# Reviewing an antibody Fv against a MazZ domain-containing protein

The target is a dATP/dGTP diphosphohydrolase MazZ domain-containing protein from Bacteroidota.

Target sequence: MDIIALEKERLEWSLRTFTEATPMGSLQKAKEEIREIEEDITKNIKNPVEYADAIMCIFDVAARMGISAEEVMIAYEEKLTINMKRTWKKNSNNSYSHIKS

Starting design, VH and VL, each numbered sequentially from its first residue: VH: EVQLQESGPSLVKPSQTLSLTCSVTGDSVTDKSWSWIRKFPGNKLEYMGYILASGRTFYHPSLKSRISITRDTSKNQYYLQLNSVTTEDTATYYCASLRGDVWGAGTTVTVSS VL: DIVLTQSPATLSVTPGDSVSLSCRASQSVGASLHWYQQKSHESPRLLIKYATQSLSGIPSRFSGSGSGTDFTLSINSVETEDFGMYFCQQSYSSPYTFGGGTKLEIK

Predicted complex (target, then binder):
């Protein structure tokens, strides 16, 4: 599965279809999808579609800011590598933050 | 601060392999992504390829049969290997961070018999 | 490959003039277009990233504009230290490519 090729196709369709969409508009849509994920977690509902919706919205924000899907994925790979080397501590809300060294 | 320094031969004969080293200080070579870029006589720049923090590489298609970019974590260095050079490979070679915020000083390599 | 065409090839100016350097891409590169300065006997220096974003340590007289295929580097009131080569570079799609450069020289 080639996310860069899929994103190229999605963006081309999105630009033709939503001629007045803006990066901020897509971001607000992403926030909405995140709220729906939060509701699913609360109800213990497993639904991959909500996660796909959120991912597509975030890619759309980046694309409309002029950042390619290739650039996002290169940054994703770099950040993953760095994060795997860090030391982490648990926060009170059960998320984790890295310890600066 | 991150600093980069190229080293290697200044003269290479045609058909030989050009080997250059970039020494990285101020960061781990595996914590960032690094590039090789060259400048030909006449001021033309070519982005030759890069190595990501993950170790994955990308090479310019025109070079992909002859180029290799590798790294050595213990020496904190990354390397360029360019096989089967011709006089058209005469250039100043730079190591740089992937996004161009840090560059080495450059090393001029002449390919001549 | 995405071809970046810079114009003019040479721009002769007097210190104090304001100038604009053009970079055109053969296809859209979004905002992933960066500007470099290279003076004689120096390595390239990143001036502007992502078409418009200034960097720490770069004089405010340098600014960038554009998106998609047409980009401009502007130098407001050129100083003597600004003479040299200017290159645009795209990171939208591999392989990354540079423009052919504009030489900024004293008139």

Every structure and binding effect described here is a computed prediction, not a measurement, and any of them may be mistaken.

## 1. VH R56Y

This mutation is in CDR-H2 of VH. In the working design, which is for now the starting design, Arg56 forms a salt bridge with the target's Glu77, a helical residue.

The change is computed to be unfavorable, a plain loss, so Arg56 stays. Tyr56 keeps only a loose contact with Glu77, although VH Leu52 nearby now rests against the target's Ile74. The likely reason is that the tyrosine offers Glu77 no polar or charged partner in place of the arginine.

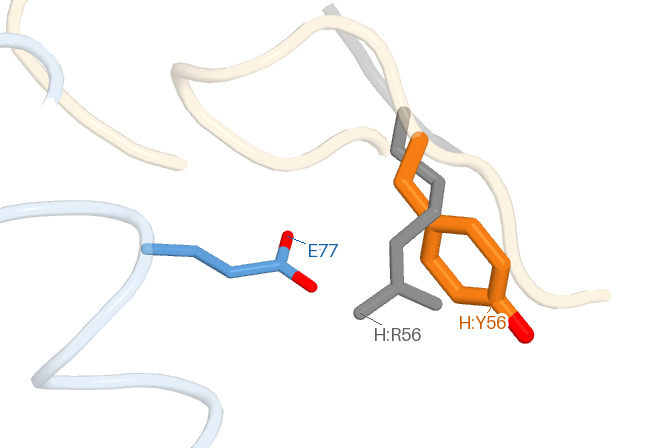
Close-up of VH R56Y, with the old side chain in gray, the new one in orange and the target's Glu77 in blue. Throughout, dashed lines are the polar contacts of just the one model drawn; the text goes by what most predictions agree on, which may be fewer bonds.

## 2. VH R56N

The same position now receives a shorter side chain that is polar but uncharged. Arg56 again starts from its salt bridge with the target's Glu77.

This time binding is predicted to stay about level, and the working design does not change. Asn56 makes a hydrogen bond to Glu77 where the salt bridge was. That bond probably makes up for much of the lost charge pairing, which would also fit the poorer result with tyrosine, where no such bond appears.

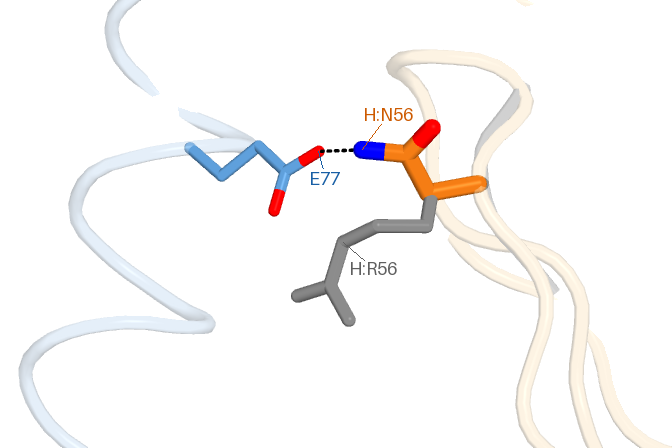
Close-up of VH R56N beside the target's Glu77.

## 3. VH L52E

Leu52, also in CDR-H2, sits close to the target's Ile74 and Glu77 but makes only light contact with them. The mutation replaces this greasy side chain with a negatively charged one.

The modelled interaction gets much weaker, and the mutation is dropped. The new side chain is not placed reliably in the model, so there are no contacts to interpret. Charge offers a reasonable guess: a glutamate here would sit near the target's own Glu77 and Glu78, and like charges repel.

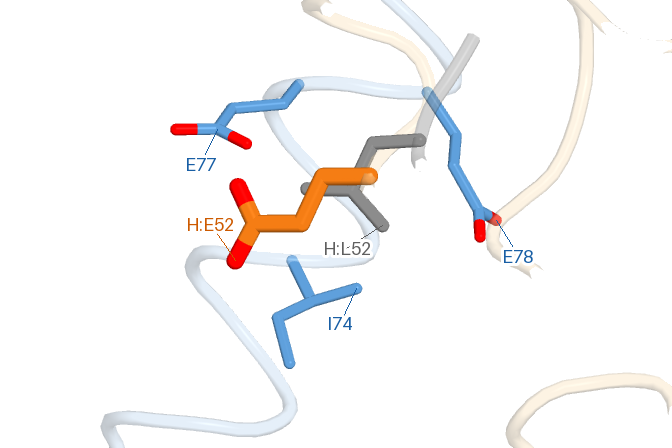
Close-up of VH L52E near the target's Ile74, Glu77 and Glu78.

## 4. VL S91H

Here the change is in CDR-L3 of VL. Ser91 makes a hydrogen bond to the target's Glu71, and the mutation puts a larger, aromatic histidine in its place.

A plain loss is predicted, and Ser91 is kept. His91 still hydrogen-bonds to Glu71, so the listed contacts look much as before and do not explain the drop.

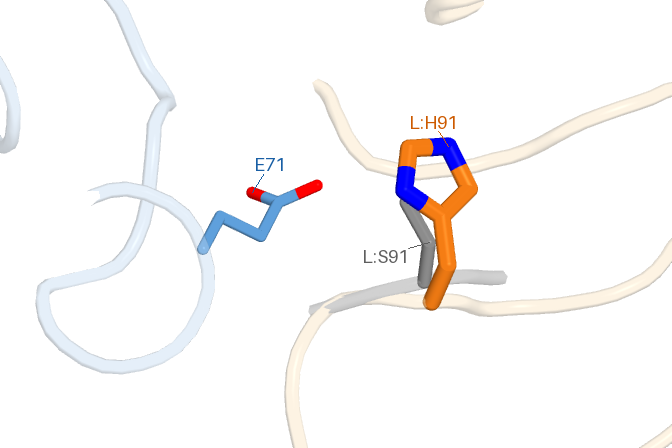
Close-up of VL S91H beside the target's Glu71.

## 5. VH D31W/S54L and VL G30N

This variant carries three mutations. In VH, Asp31 of CDR-H1 forms a salt bridge with the target's Lys85, while Ser54 of CDR-H2 both hydrogen-bonds to Glu77 and rests against it. In VL, Gly30 of CDR-L1 lies loosely near the target's Gly66.

Together they are predicted to diminish binding plainly, and none is carried forward. Trp31 now lies against Ile82, Leu54 against Glu77 and Thr81, and the side chain of Asn30 hydrogen-bonds to the backbone of Ala63. Around them, VH Thr30 gives up both its hydrogen bonds to Lys85, its backbone bonding to Thr81 instead, and VL Ala31 loses its backbone-to-backbone hydrogen bond with Gly66. VH Ser33 gains a backbone hydrogen bond to Glu78, and Leu52 reaches Ile74. Losing the charge pair with Lys85 may be part of the cost, but the three mutations cannot be separated.

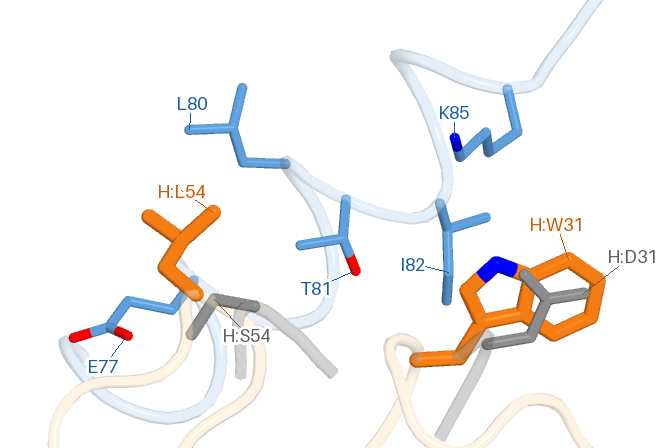
Close-up of VH D31W and S54L near the target's Glu77, Leu80, Thr81, Ile82 and Lys85.

## 6. VH R99Q

Arg99, in CDR-H3, forms a salt bridge with the target's Glu78, a helical residue. Glutamine is also long and polar, but it carries no charge.

The mutation is computed to be strongly unfavorable, and Arg99 remains. The model gives no dependable placement for Gln99, so its contacts cannot be read. The simplest inference is that Glu78 needs a positive charge opposite it, which glutamine cannot supply.

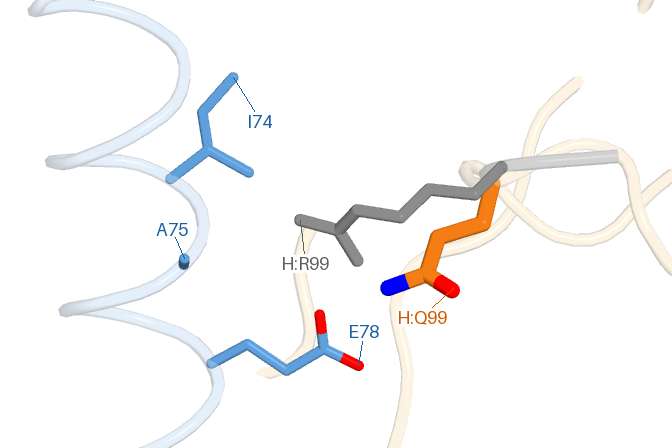
Close-up of VH R99Q near the target's Ile74, Ala75 and Glu78.

## 7. VH A53N

Ala53, in CDR-H2, is a small side chain resting against the target's Glu78 and Thr81. The mutation introduces a polar amide that is still fairly compact.

It is predicted to boost binding, a plain gain, and A53N joins the working design. Asn53 keeps the contact with Glu78 and Thr81, and its side chain adds a hydrogen bond to the backbone of Glu78. Leu52 also settles against Glu77. The extra polar contact, made without giving up the existing ones, is the probable source of the gain.

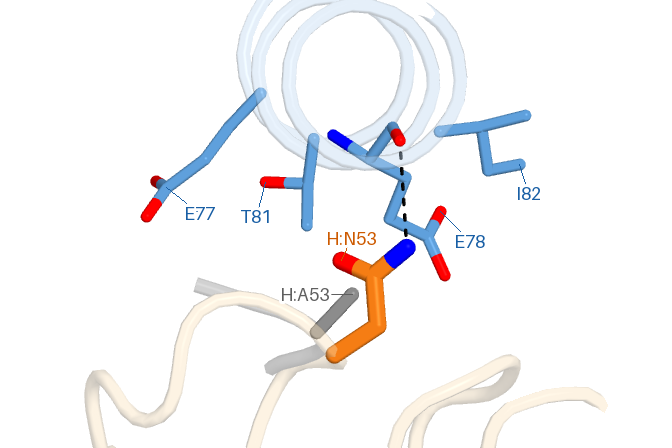
Close-up of VH A53N near the target's Glu77, Glu78, Thr81 and Ile82.

## 8. VL Y50R

Tyr50, in CDR-L2, hydrogen-bonds to the target's Glu71. The mutation trades an aromatic side chain for a long, positively charged one.

The modelled interaction gets plainly stronger, and Y50R is carried forward beside A53N. Arg50 forms a salt bridge with Glu71, and its side chain also hydrogen-bonds to the backbone of Gly66, in a target loop. A positive charge facing an acidic residue is likely to suit this spot better than a neutral tyrosine.

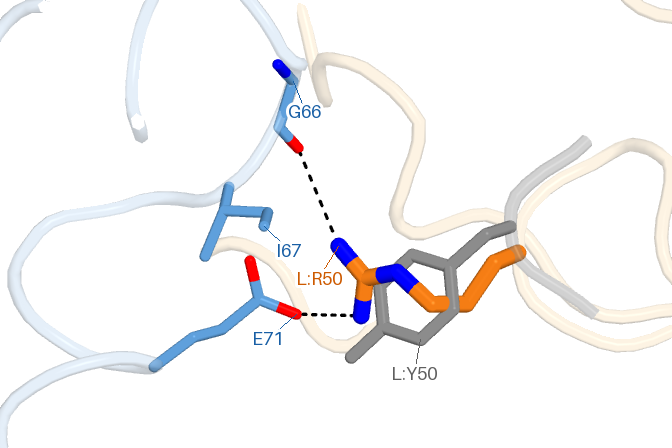
Close-up of VL Y50R near the target's Gly66, Ile67 and Glu71.

## 9. VL A31S/R50Y/S93T

All three mutations are in VL, and one of them returns position 50 to tyrosine. Ala31 rests against the target's Gly66 and shares a backbone-to-backbone hydrogen bond with it. Arg50 has the salt bridge with Glu71 and the bond to the Gly66 backbone, and Ser93 is only loosely near Glu70.

The outcome is a plain predicted loss, so the working design keeps Ala31, Arg50 and Ser93. Ser31 preserves both contacts with Gly66, and Thr93 gains a hydrogen bond to Glu70. Tyr50, however, has just its hydrogen bond to Glu71. Losing the charge pair there is the likeliest cause, in line with the previous variant, though the combination does not prove it.

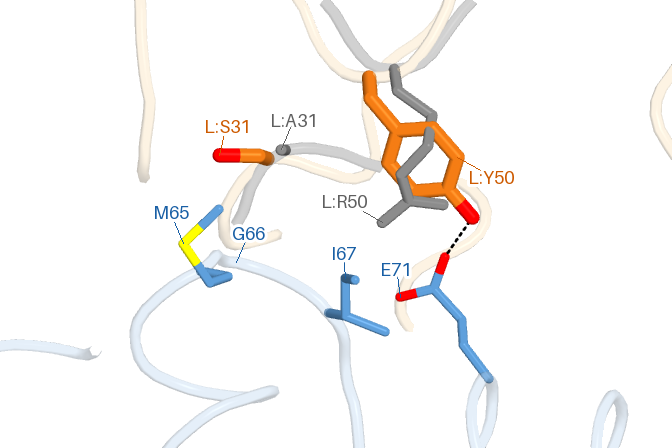
Close-up of VL A31S and R50Y near the target's Met65, Gly66, Ile67 and Glu71.

## 10. VL S93L

Ser93, in CDR-L3, has only a loose contact with the target's Glu70. This mutation tests a larger, hydrophobic side chain there by itself.

No clear change is predicted, and Ser93 stays for now. Leu93 lies loosely near Ile4 as well as Glu70, while VH Thr30 loses its side-chain hydrogen bond to Lys85. With such light contact before and after, the side chain at 93 probably matters little here.

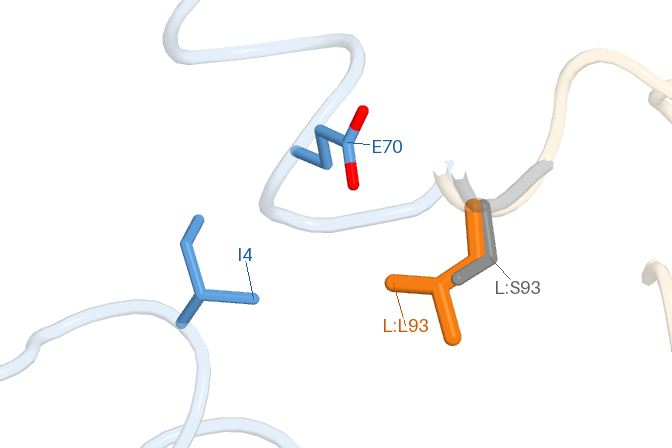
Close-up of VL S93L near the target's Ile4 and Glu70.

## 11. VH S54L and VL S93Y/S94R

Ser54 of VH hydrogen-bonds to the target's Glu77 and rests against it. In VL, Ser93 is loosely near Glu70, and Ser94 hydrogen-bonds to Glu70 through both its backbone and its side chain. The three mutations bring in a hydrophobic, an aromatic and a positively charged residue.

A large loss is predicted, and all three are left out. Arg94 does form a salt bridge with Glu70 and lies against it, while Tyr93 only grazes Lys8 and Glu70. Leu54 still touches Glu77 but has no hydrogen bond to it. Elsewhere, Asn53 gains a side-chain hydrogen bond to Thr81 and Leu52 shifts from Glu77 to Ile74, but VH Thr30 loses both its hydrogen bonds to Lys85. The new salt bridge evidently does not make up for the rest, and which mutation costs most is unresolved.

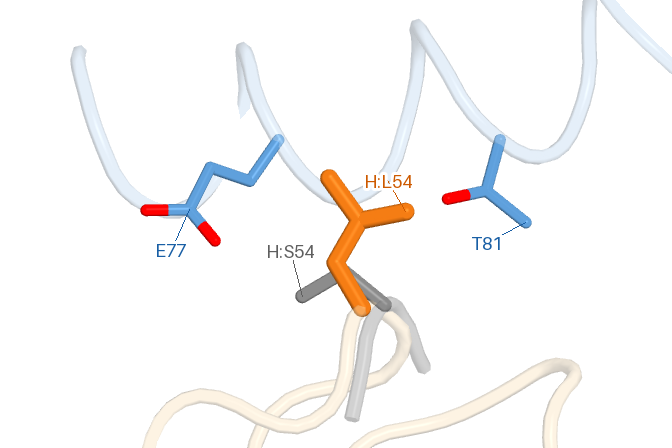
Close-up of VH S54L near the target's Glu77 and Thr81.

## 12. VL V29Q/S32I/S93G

Two of these mutations are in CDR-L1 and one in CDR-L3. Val29 sits loosely near the target's Gly66. The side chain of Ser32 hydrogen-bonds to the Gly66 backbone and to Glu71, and Ser93 has its usual light contact with Glu70.

The set is computed to be strongly unfavorable, and the working design keeps all three original residues. Gln29 finds no lasting contact, Gly93 remains only near Glu70, and Ile32 rests against Gly66 and Ile67. Ala31 loses all its listed contact with Gly66, and Arg50 loses its bond to that residue's backbone. Isoleucine cannot replace the hydrogen bonds of Ser32, which may explain part of the loss, although the mutations were not tried separately.

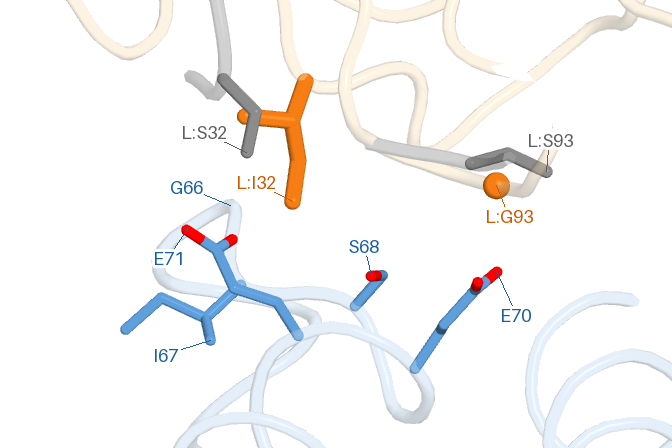
Close-up of VL S32I and S93G near the target's Gly66, Ile67, Ser68, Glu70 and Glu71.

## 13. VL S32T/S91V/Y92K

Ser32 again starts with its hydrogen bonds to Glu71 and the Gly66 backbone, and Ser91 with its bond to Glu71. Tyr92 rests against the target's Ser68 and also hydrogen-bonds to it through its own backbone.

Binding is predicted to diminish greatly, and nothing is carried forward. Thr32 touches Gly66 but makes neither hydrogen bond, and Val91 is only loosely near Ser68 and Glu71. Lys92 keeps the backbone bond to Ser68 without the side-chain contact. Ala31 again loses its contacts with Gly66, and VH Thr30 its side-chain bond to Lys85. The overall loss of polar contacts to the acidic Glu71 is a plausible cause, shared among the mutations in unknown proportion.

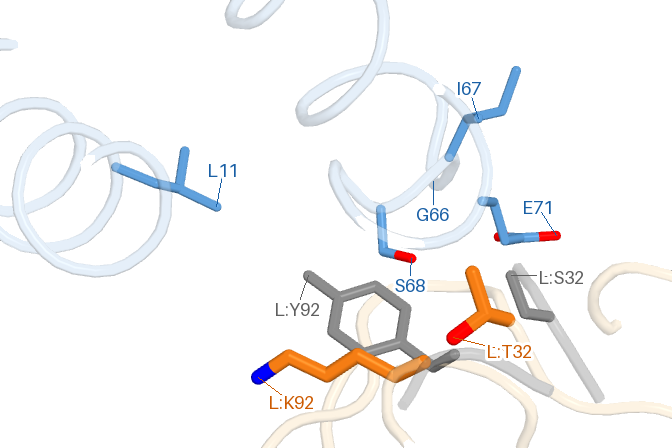
Close-up of VL S32T and Y92K near the target's Leu11, Gly66, Ile67, Ser68 and Glu71.

## 14. VL G30T

Gly30, in CDR-L1, has no side chain and lies loosely near the target's Gly66. The single mutation to threonine adds bulk next to Ala31.

The modelled interaction gets much weaker, so Gly30 stays. Thr30 makes only light contact with Leu11, Ala63 and Gly66, while Ala31 loses its backbone-to-backbone hydrogen bond with Gly66. The added size probably disturbs the way this loop meets the target.

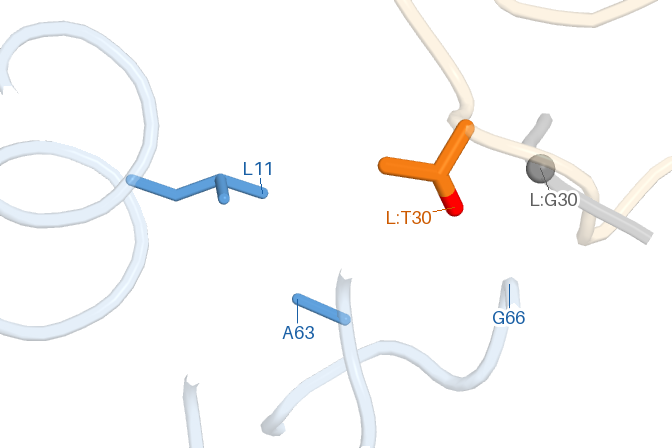
Close-up of VL G30T near the target's Leu11, Ala63 and Gly66.

## 15. VH T30I

Thr30, in CDR-H1, hydrogen-bonds to the target's Lys85 through both its backbone and its side chain. Isoleucine can keep only the first of these.

The prediction shows no clear change, and Thr30 is retained. Ile30 does keep the backbone hydrogen bond to Lys85. The side-chain bond therefore seems to add little.

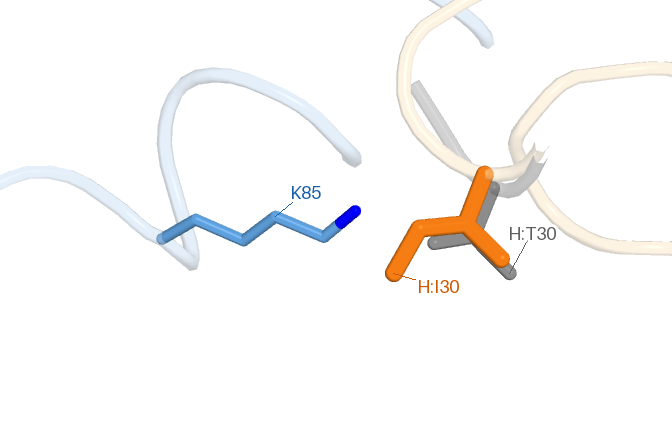
Close-up of VH T30I beside the target's Lys85.

## 16. VL A31K/S91R/S93L

This variant adds two positive charges and brings back the leucine at 93. Ala31 has its contact and backbone-to-backbone hydrogen bond with Gly66, Ser91 its hydrogen bond to Glu71, and Ser93 its loose contact with Glu70.

Together the mutations are computed to be favorable, a plain gain, and all three enter the working design. Lys31 keeps both contacts with Gly66, Arg91 sits only loosely near Glu71, and Leu93 lies lightly near Ile4 and Glu70. VH Leu52 now also reaches Ile74, while VL Ser32 loses its bond to the Gly66 backbone. Since S93L alone made no clear difference, the gain may come from added positive charge near an acidic part of the target, but A31K and S91R were never separated.

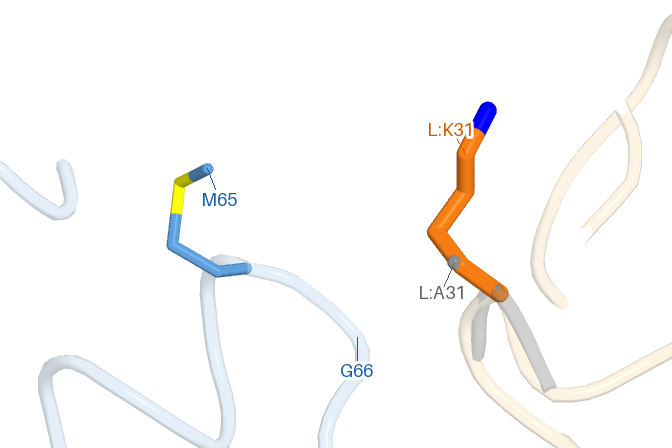
Close-up of VL A31K near the target's Met65 and Gly66.

## 17. VH L98R

Leu98, in CDR-H3, is loosely near the target's Ile74 and Glu78. The mutation places a second arginine directly before Arg99.

Binding is predicted to hold about level, and Leu98 stays. Arg98 forms a salt bridge with Glu78, but Leu52 loses its contact with Ile74. Arg99 already pairs with Glu78, so a second positive charge may have little left to add.

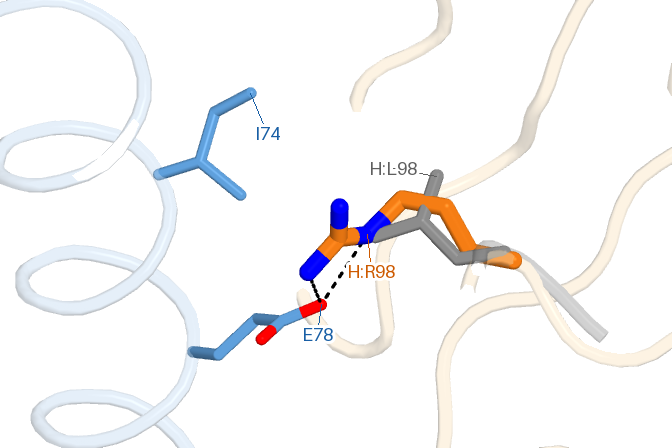
Close-up of VH L98R near the target's Ile74 and Glu78.

## 18. VH L52Y

Leu52 now rests against both Ile74 and Glu77 of the target. Tyrosine is larger and aromatic, with a polar end.

A large loss is predicted, and Leu52 is kept. Tyr52 still touches Ile74 but no longer Glu77. VH Thr30 loses its backbone hydrogen bond to Lys85, and Arg56 its close contact with Glu77. The extra size probably pushes neighboring parts of VH out of place.

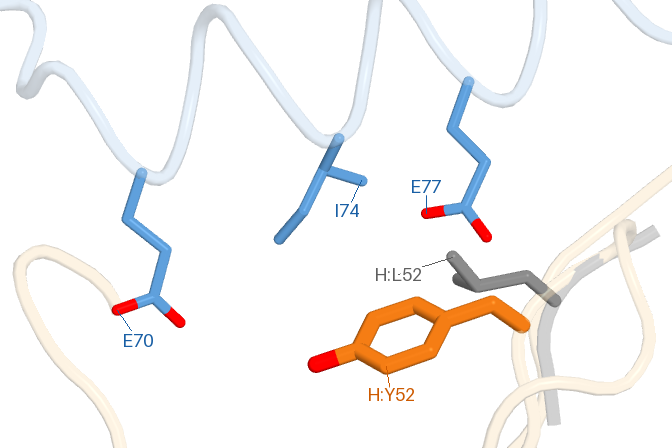
Close-up of VH L52Y near the target's Glu70, Ile74 and Glu77.

## The final design

The best design overall is the one reached with VL A31K/S91R/S93L, which also carries VH A53N and VL Y50R. Its predicted binding is far better than that of the starting design.

Final design, VH and VL: VH: EVQLQESGPSLVKPSQTLSLTCSVTGDSVTDKSWSWIRKFPGNKLEYMGYILNSGRTFYHPSLKSRISITRDTSKNQYYLQLNSVTTEDTATYYCASLRGDVWGAGTTVTVSS VL: DIVLTQSPATLSVTPGDSVSLSCRASQSVGKSLHWYQQKSHESPRLLIKRATQSLSGIPSRFSGSGSGTDFTLSINSVETEDFGMYFCQQRYLSPYTFGGGTKLEIK

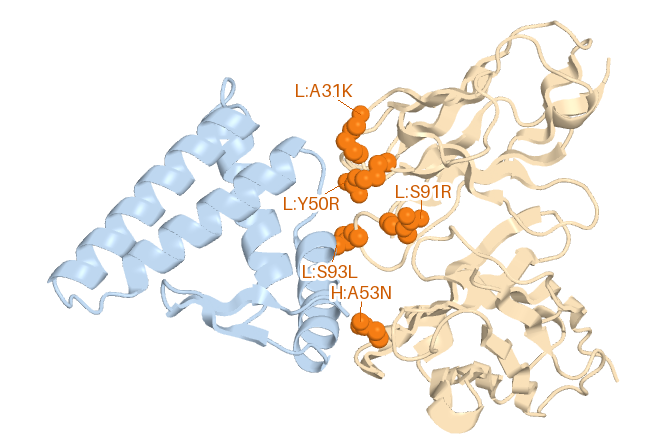
The whole final complex, with the target in pale blue, the binder in pale orange and the side chains that differ from the start as orange spheres.

## What this target wants from a binder

The target presents a row of acidic residues, Glu70, Glu71, Glu77 and Glu78, and the predictions favor positive or hydrogen-bonding side chains opposite them. In VH, Arg99 is the clearest case, since losing its charge is costly. Position 56 is more tolerant: arginine and asparagine come out level, and tyrosine does worse. In VL, Arg50 is preferred to tyrosine for Glu71. More charge is not always better, as L98R adds nothing clear and S94R appears only in a losing combination.

VH 52 favors leucine, with both glutamate and tyrosine predicted to be much worse. VH 53 favors asparagine, which reaches the Glu78 backbone. VH Asp31 pairs with Lys85 and looks worth keeping, though it was changed only alongside other mutations. At VH 30 the side chain seems dispensable, but each variant that lost the backbone bond to Lys85 did worse.

The CDR-L1 contact with Gly66 deserves similar care. Each variant that lost the backbone bond from VL 31 to Gly66 was predicted to be worse, and glycine at VL 30 is favored over threonine. Lysine at 31 and arginine at 91 are supported only as a pair, while histidine at 91 is unfavorable. Leucine at 93 is tolerated. VH Ser54 and VL Ser32, Tyr92 and Ser94 were changed only in losing combinations, so keeping them is the cautious choice, not a proven need.